The target is uS15, a protein of the small ribosomal subunit. Its binding site is a largely helical surface with adjoining loops, where hydrophobic side chains lie among lysines and arginines. The binder is a helical miniprotein of 94 residues.

Target sequence: MSLHQERKSELVSKFRTHESDTGSPEVQVALLSERITMLTEHFKTHKKDHHSRRGLLKLVGQRRRLLDYLKSKDVARYKKLIDGLGIRK

Starting binder: MPLTKEELEEEAEEIVKKLEKIAKLAEENPGDKEALAKILKELFFAIDEMGEALKDPKARKLIRDEFRELVRVLSEGYPELKEFFNELFDLVFQ

This is the structural model for those sequences.
């Protein structure tokens, strides 16, 4: 298993809401957050890469929409997720 | 429980303070790659937090005005990213 795949497995396990959870908002946000971090590190050294720029915008928009959805559905789950990701202090 | 108008306006003021901190970081570190990584991280977090506040017209205007000013500051410090910062603004407000 690659380091990236090991990291994905860790995030799924940490944020799953139950053992069979592979697609909940929490898991999806955690995976998006990791991808955003990786792409941001790439982008800061490749600022003229238009493909990376558009990809980063897409991921940011996707995460925001999922977080908005979760907050509207279940504030307690939202707050737990935000604390686990470190988005709020 | 939906947030009251007063609570949405308070959220907007907190978001504006975060945008002001990001602007200050950019003004102090023009062109700095390490500062840019921190700027982007904090900006994406601020965008994540804007959701419900944007539903209130007064809160939305406060956030939009400050974000527009931040785009100007960021574009001066990192001119090659001007299009990206404009696209982030559009992601939120268009």
């Amino acid at each position: 298993m690659s380091l990236h795949q090991e990291r994905k497995s860790e995030l799924v396990s940490k944020f799953r809401t139950h053992e069979s959870d592979t697609g909940s908002p929490e898991v999806q946000v955690a995976l998006l957050s990791e991808r955003i971090t990786m792409l941001t590190e790439h982008f800061k050294t490749h600022k003229k890469d238009h493909h990376s720029r558009r990809g980063l915008l897409k991921l940011v928009g996707q995460r925001r929409r999922l977080l908005d959805y979760l907050k509207s559905k279940d504030v307690a789950r939202y707050k737990k997720l935000i604390d686990g990701l470190g988005i709020r202090k | 429980m939906p947030l009251t108008k007063e609570e949405l306006e308070e959220e907007a003021e907190e978001i504006v303070k975060k945008l002001e901190k990001i602007a200050k970081l950019a003004e102090e570190n023009p062109g700095d790659k390490e500062a840019l990584a921190k700027i982007l991280k904090e900006l994406f977090f601020a965008i994540d937090e804007m959701g419900e506040a944007l539903k209130d017209p007064k809160a939305r205007k406060l956030i939009r005005d400050e974000f527009r000013e931040l785009v100007r500051v960021l574009s001066e410090g990192y001119p090659e990213l001007k299009e990206f910062f404009n696209e982030l603004f559009d992601l939120v407000f268009q």

All structures here are computed, as is every verdict on whether binding rises, falls or holds; nothing is measured. Each round mutates the parent sequence, meaning the best design so far, and is compared with it.

Problem: Binder Leu81, in a loop, rests against target Phe43 and Lys47. Does L81Y impair binding?

Solution: No, predicted binding improves. Tyr81 keeps both contacts and hydrogen-bonds to the backbone of target Lys44, which binder Lys33 now touches too. Tyrosine probably suits this spot because it offers both a ring for packing and a hydroxyl for the backbone. L81Y joins the parent sequence.

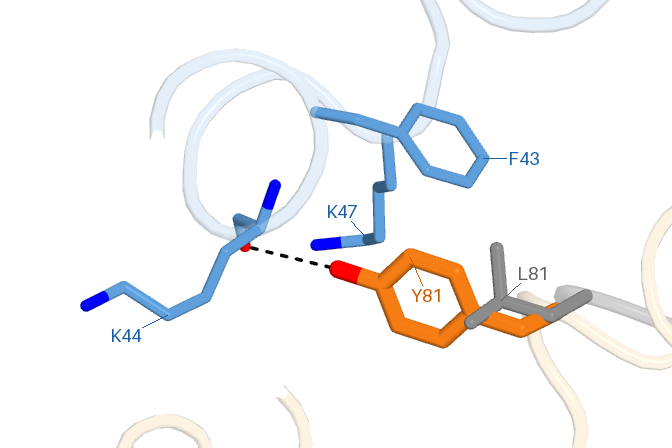
L81Y beside target Phe43, Lys44 and Lys47, with the old side chain gray, the new one orange and target residues blue. Here and below, any dashes link polar atoms that lie close in one sampled model; a bond that most other predictions lack is treated as absent in the text.

Problem: Binder Phe44 contacts target Ile36, Leu56 and Val60; binder Phe84 contacts target Phe43, Arg53, Leu56 and Leu57; and binder Val92 meets target Arg64. Were the binder to carry F44I, F84Y and V92E, how would it fare?

Solution: Likely far worse than the parent sequence. No reliable bound arrangement emerges. Lost hydrophobic packing or a poorly accommodated polar group could be responsible, but the three mutations cannot be separated. None is kept.

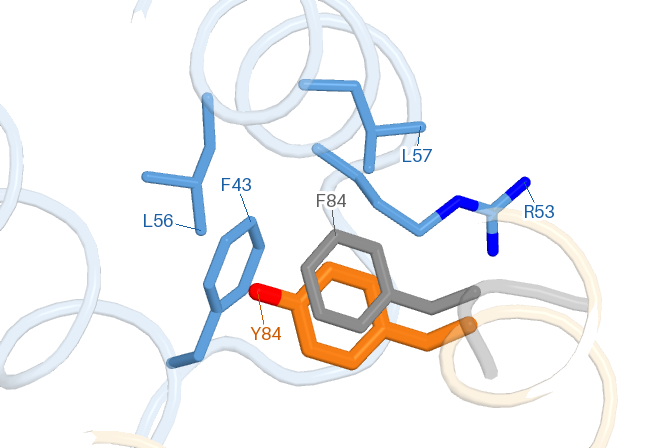
F84Y with target Phe43, Arg53, Leu56 and Leu57.

Problem: Phe44, on the binder's second helix, lies against target Ile36, Leu56 and Val60. Is F44V alone a gain or a loss?

Solution: Seemingly a large loss of predicted binding, with the binder's placement left uncertain. Valine, like the isoleucine just tried, is hydrophobic but smaller and branched near the backbone, so it probably cannot fill the space the ring occupies. Phe44 stays.

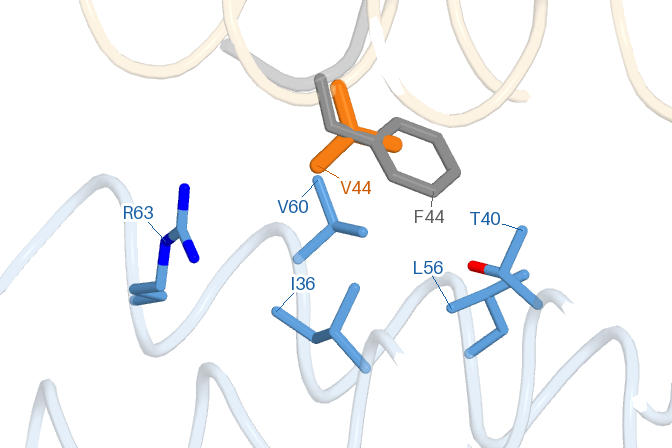
F44V with target Ile36, Thr40, Leu56, Val60 and Arg63.

Problem: Ala53, in the binder's third helix, has no lasting contact with the target. Should you prioritize A53P when choosing binders to make?

Solution: Yes, predicted binding rises. Pro53 makes no steady contact either, but nearby binder Met50 and Glu52 gain backbone hydrogen bonds with target Arg64 and Asp68, respectively. The benefit is presumably indirect, through the local shape of the chain. A53P is carried forward.

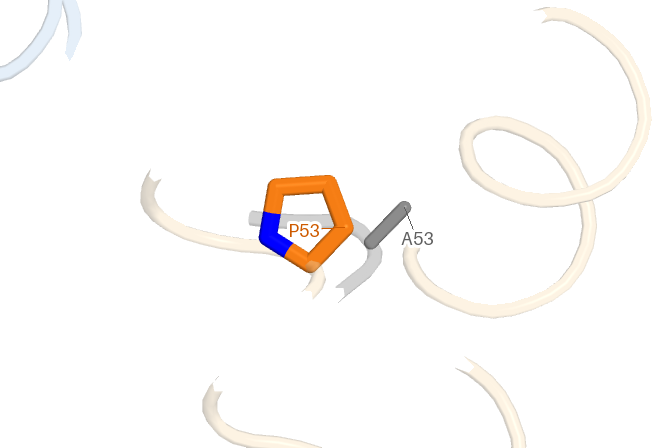
A53P, with no target residue close enough to be drawn.

Problem: Lys33, on the binder's second helix, leans on target Lys44. Characterise the outcome of K33S.

Solution: Predicted binding is essentially unchanged. The much shorter serine still touches target Lys44, suggesting that neither lysine's length nor its charge is needed here. The parent sequence stands.

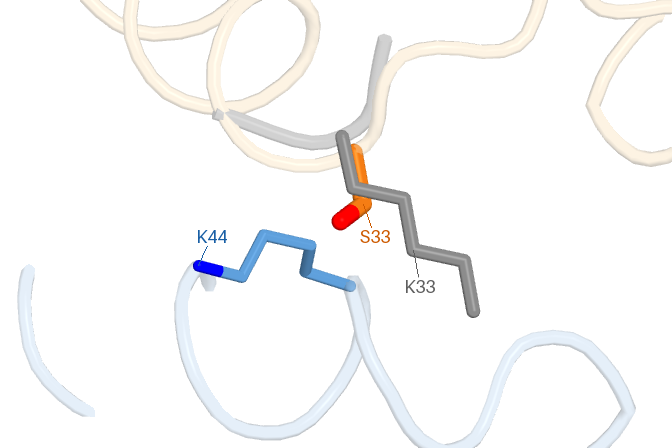
K33S beside target Lys44.

Problem: Binder Glu11 forms a salt bridge with target Lys71, binder Glu14 has no steady partner, and binder Lys33 touches target Lys44. Do E11Q, E14R and K33R together give a stronger binder or a weaker one?

Solution: A much weaker one, by prediction. Gln11 only grazes Lys71, Arg14 finds no partner, and Arg33 sits near the like charge of target Lys47. Binder Glu52 trades its bond with target Asp68 for a salt bridge to Lys71. Binder Tyr81 gains a hydrogen bond to the backbone of target Phe43, while binder Val92 leaves target Arg64. Making the binder more positive against a basic surface plausibly hurts, though no single mutation can be blamed. All are dropped.

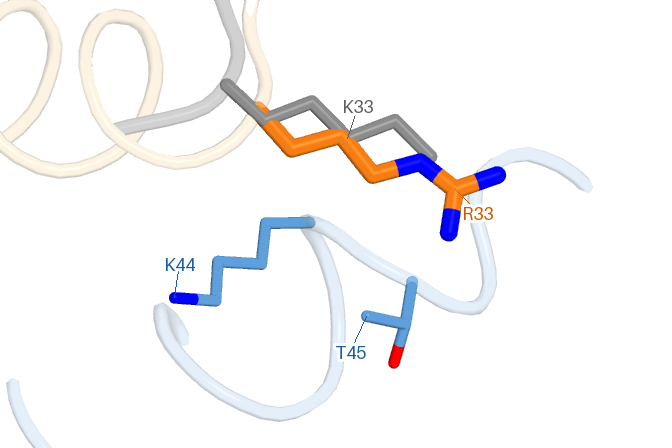
K33R with target Lys44 and Thr45.

Problem: Glu80, in a binder loop, lies against target Lys47. Does E80D impair binding?

Solution: No, predicted binding is left intact. Asp80 keeps the contact and forms a salt bridge with Lys47, yet that brings no clear gain, perhaps because water competes for such pairs. The parent sequence keeps Glu80.

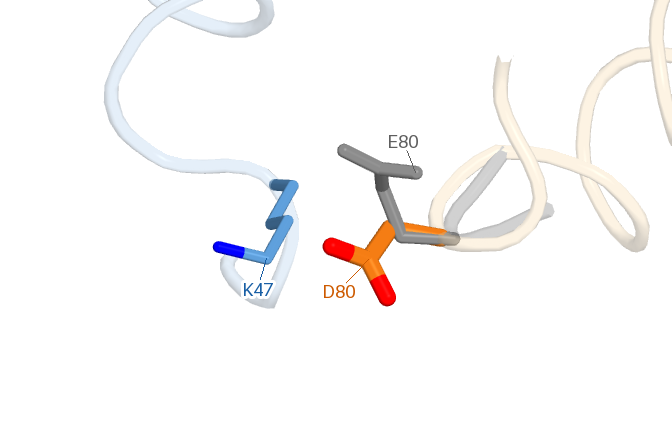
E80D beside target Lys47.

Problem: Binder Asp48 pairs with target Arg63 and touches target Leu67. Binder Leu54 grazes target Arg64, and binder Val92 rests against it. How would a binder carrying D48M, L54N and V92I fare?

Solution: Likely far worse, as no dependable complex is predicted. Methionine cannot replace the charge that pairs with Arg63, which makes D48M a reasonable suspect, but the other mutations may contribute. The set is discarded.

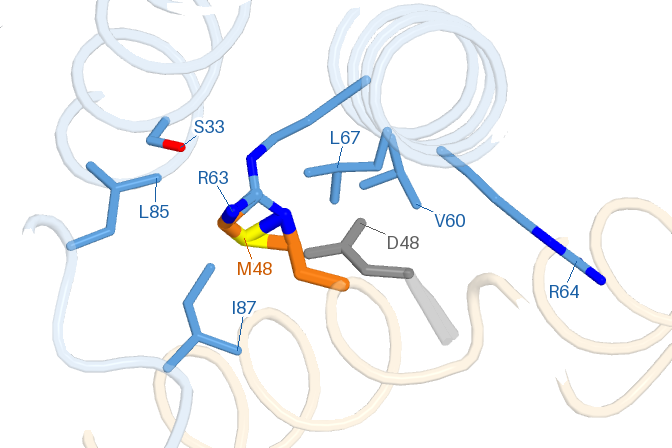
D48M among target residues including Arg63, Arg64, Leu67 and Ile87.

Problem: Glu83, on the binder's fifth helix, forms a salt bridge with target Arg53. Would you call E83Q a gain or a loss?

Solution: Seemingly neither; predicted binding holds. Neutral Gln83 hardly reaches Arg53. The bridge may be dispensable because binder Glu87 also pairs with that arginine. The parent sequence is unchanged.

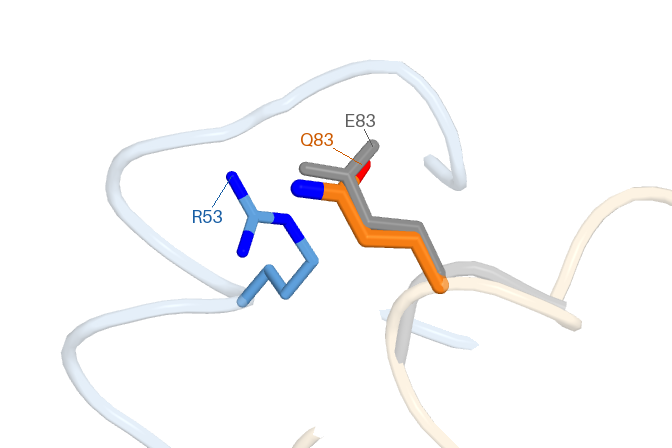
E83Q beside target Arg53.

Problem: Binder Lys33 touches target Lys44, binder Glu49 brushes target Tyr78, and binder Phe67 has no steady target contact. Should you prioritize K33S, E49L and F67L together?

Solution: Yes, predicted binding rises. Ser33 makes a backbone hydrogen bond with target Lys44, Leu49 settles against target Ile87, and Leu67 stays out of contact. Binder Glu14, Phe45 and Asp48 newly engage target Arg88, Gly86 and Ile87, respectively, while binder Ile47 loosens from target Arg64. A hydrophobic partner for Ile87 may help secure the target's tail. K33S alone was neutral, but the credit cannot be assigned further. All three enter the parent sequence.

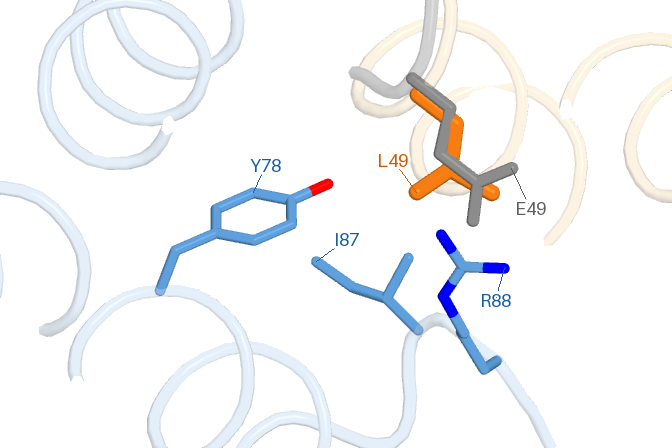
E49L with target Tyr78, Ile87 and Arg88.

Problem: Ile47, on the binder's second helix, now only skims target Val60 and Arg64. Characterise the outcome of I47W.

Solution: Predicted binding is severely impaired. Trp47 presses against both residues and hydrogen-bonds to the Val60 backbone, and binder Leu91 reaches target Leu57. However, binder Glu14, Phe45 and Met50 lose their links to target Arg88, Arg63 and Arg64, respectively. The bulky ring seems to win local contacts by disturbing the wider fit. Ile47 stays.

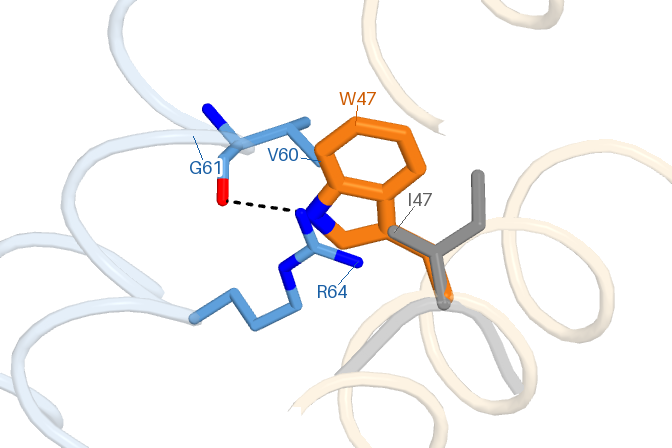
I47W with target Val60, Gly61 and Arg64.

Problem: Binder Glu83 still pairs with target Arg53. Which better describes the E83Y variant, stronger or weaker?

Solution: Neither; it is predicted to bind about equally. Tyr83 makes no steady target contact. As with glutamine, losing the charge costs little, suggesting that this position is peripheral. The mutation is not adopted.

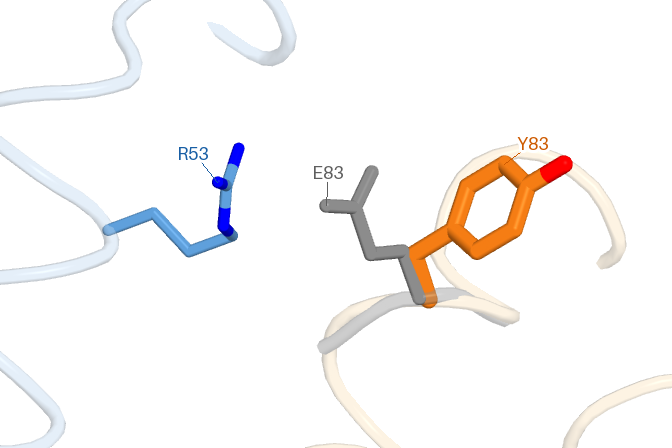
E83Y beside target Arg53.

Problem: Glu87, on the binder's fifth helix, touches target Leu57 and lies along target Arg53, forming a salt bridge with it. Does E87D impair binding?

Solution: No, predicted binding is about the same. Asp87 preserves the bridge and the Leu57 contact, although binder Glu80 loses its bridge to target Lys47. Either acid apparently serves, and the parent sequence retains Glu87.

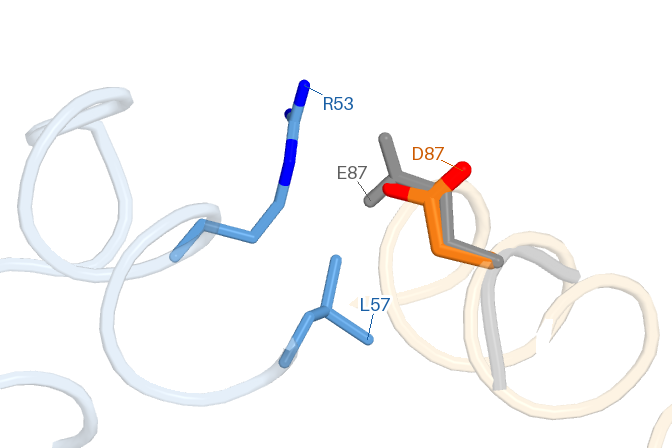
E87D with target Arg53 and Leu57.

Problem: Glu11, on the binder's first helix, pairs with target Lys71. Were the binder to carry E11I, how would it fare?

Solution: Likely worse than the parent sequence. Ile11 has no lasting target contact, and binder Glu52 loses its backbone hydrogen bond with target Asp68. The same bond vanished in the variant containing E11Q, so the acid may help hold this region in place. Glu11 stays.

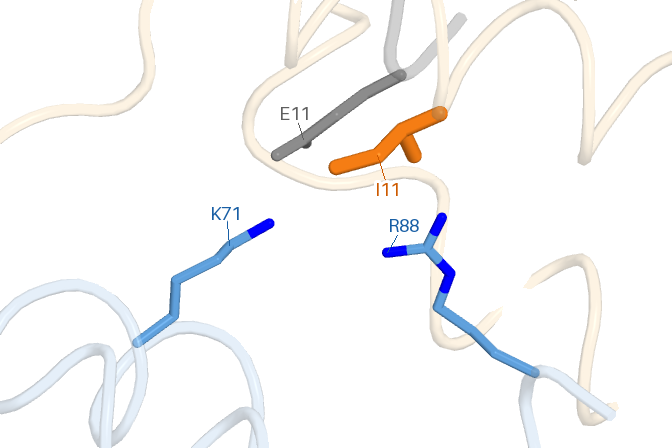
E11I with target Lys71 and Arg88.

Problem: Binder Ala37 touches target Lys44. Binder Tyr81 bonds to that lysine's backbone and contacts target Phe43 and Lys47, while binder Phe84 meets target Phe43, Arg53, Leu56 and Leu57. Are A37E, Y81D and F84V together a gain or a loss?

Solution: Seemingly a large loss, with no trustworthy binding mode predicted. Removing both rings probably strips away the packing around target Phe43, though each mutation's share is unknown. None is kept.

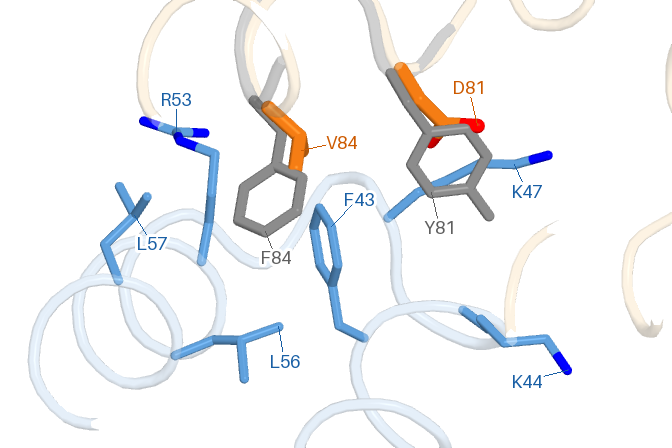
F84V and Y81D laid onto the earlier design's pose, with target Phe43, Lys44, Lys47, Arg53, Leu56 and Leu57.

Problem: Leu49, on the binder's second helix, rests against target Ile87. Should you prioritize L49Y?

Solution: No, predicted binding falls. Tyr49 touches Ile87 and target Lys89, and binder Lys18 reaches Lys89 and the backbone of target Arg88. But binder Glu14, Ser33 and Phe45 lose their links to target Arg88, Lys44 and Gly86, respectively. The larger ring may shift the target's tail into a poorer arrangement. Leu49 stays.

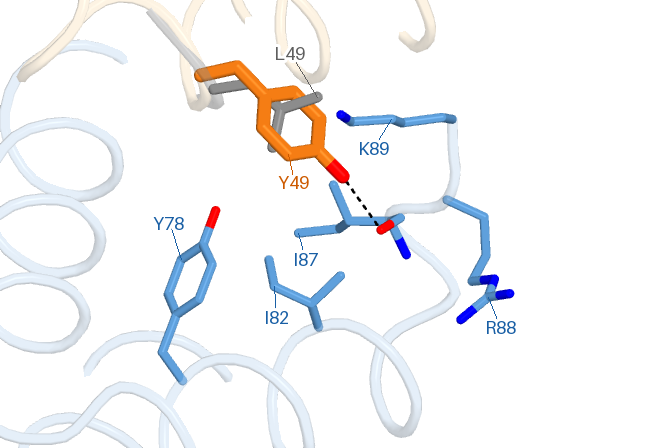
L49Y with target Tyr78, Ile82, Ile87, Arg88 and Lys89.

Problem: In the current parent sequence, binder Glu80 both touches target Lys47 and forms a salt bridge with it. Characterise the outcome of E80D in this setting.

Solution: Predicted binding is essentially unchanged. Asp80 keeps both interactions, again suggesting that the acid's length matters little in this loop. Glu80 remains.

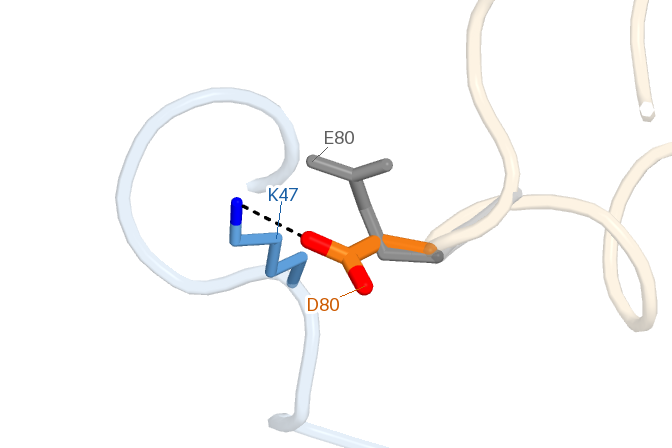
E80D next to target Lys47.

Problem: Binder Pro53 has no steady contact with the target. Does P53T give a stronger binder or a weaker one?

Solution: Neither; predicted binding is equivalent. Thr53 also stays clear of the target, and binder Glu52 loses a salt bridge to target Lys71 at little apparent cost. Proline's ring is therefore not required in this setting, and the contacts do not explain why threonine does as well. Pro53 is retained.

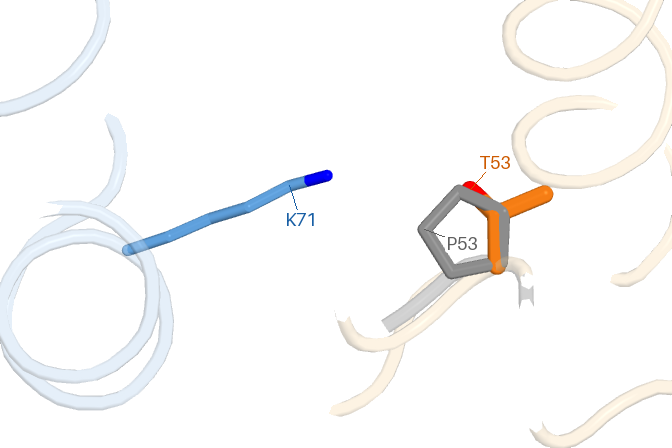
P53T with target Lys71.

The best design overall comes from round 10. It carries K33S, E49L, A53P, F67L and L81Y, is predicted to bind far better than the starting binder, and has a confidently modelled interface.

Final binder: MPLTKEELEEEAEEIVKKLEKIAKLAEENPGDSEALAKILKELFFAIDLMGEPLKDPKARKLIRDELRELVRVLSEGYPEYKEFFNELFDLVFQ

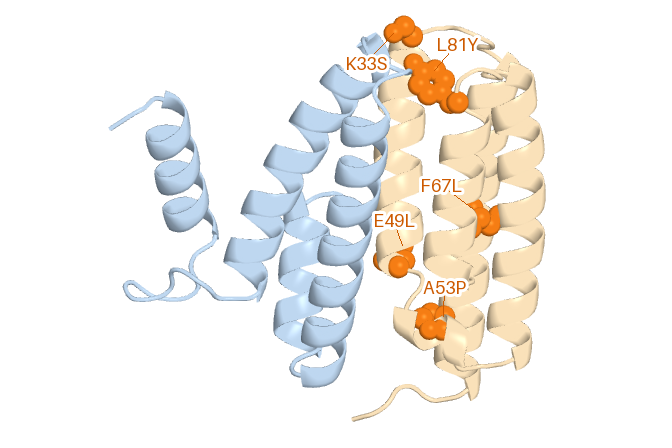
The whole final complex, with the target pale blue, the binder pale orange and side chains that differ from the start as orange spheres.

The predictions favor a binder that covers the target's hydrophobic patch with well-fitted rings. Binder Phe44, against target Ile36, Leu56 and Val60, has the clearest support, and binder Tyr81 suits target Phe43 and the Lys44 backbone. Binder Phe84 looks worth keeping beside target Phe43, Leu56 and Leu57, though it was changed only in combinations. Binder Leu88 and Leu91 extend the hydrophobic face, and leucine is preferred to tyrosine at binder position 49, facing target Ile87.

Around that core, the predictions favor acids opposite the target's basic residues: binder Glu11 for Lys71 and, on less direct evidence, binder Asp48 for Arg63 and Glu14 for Arg88. Either acid serves at binder positions 80 and 87, position 83 tolerates uncharged replacements, and position 53 accepts proline or threonine. They disfavor shrinking Phe44, putting bulky rings at binder positions 47 or 49 and, more tentatively, adding positive charge near this already basic surface.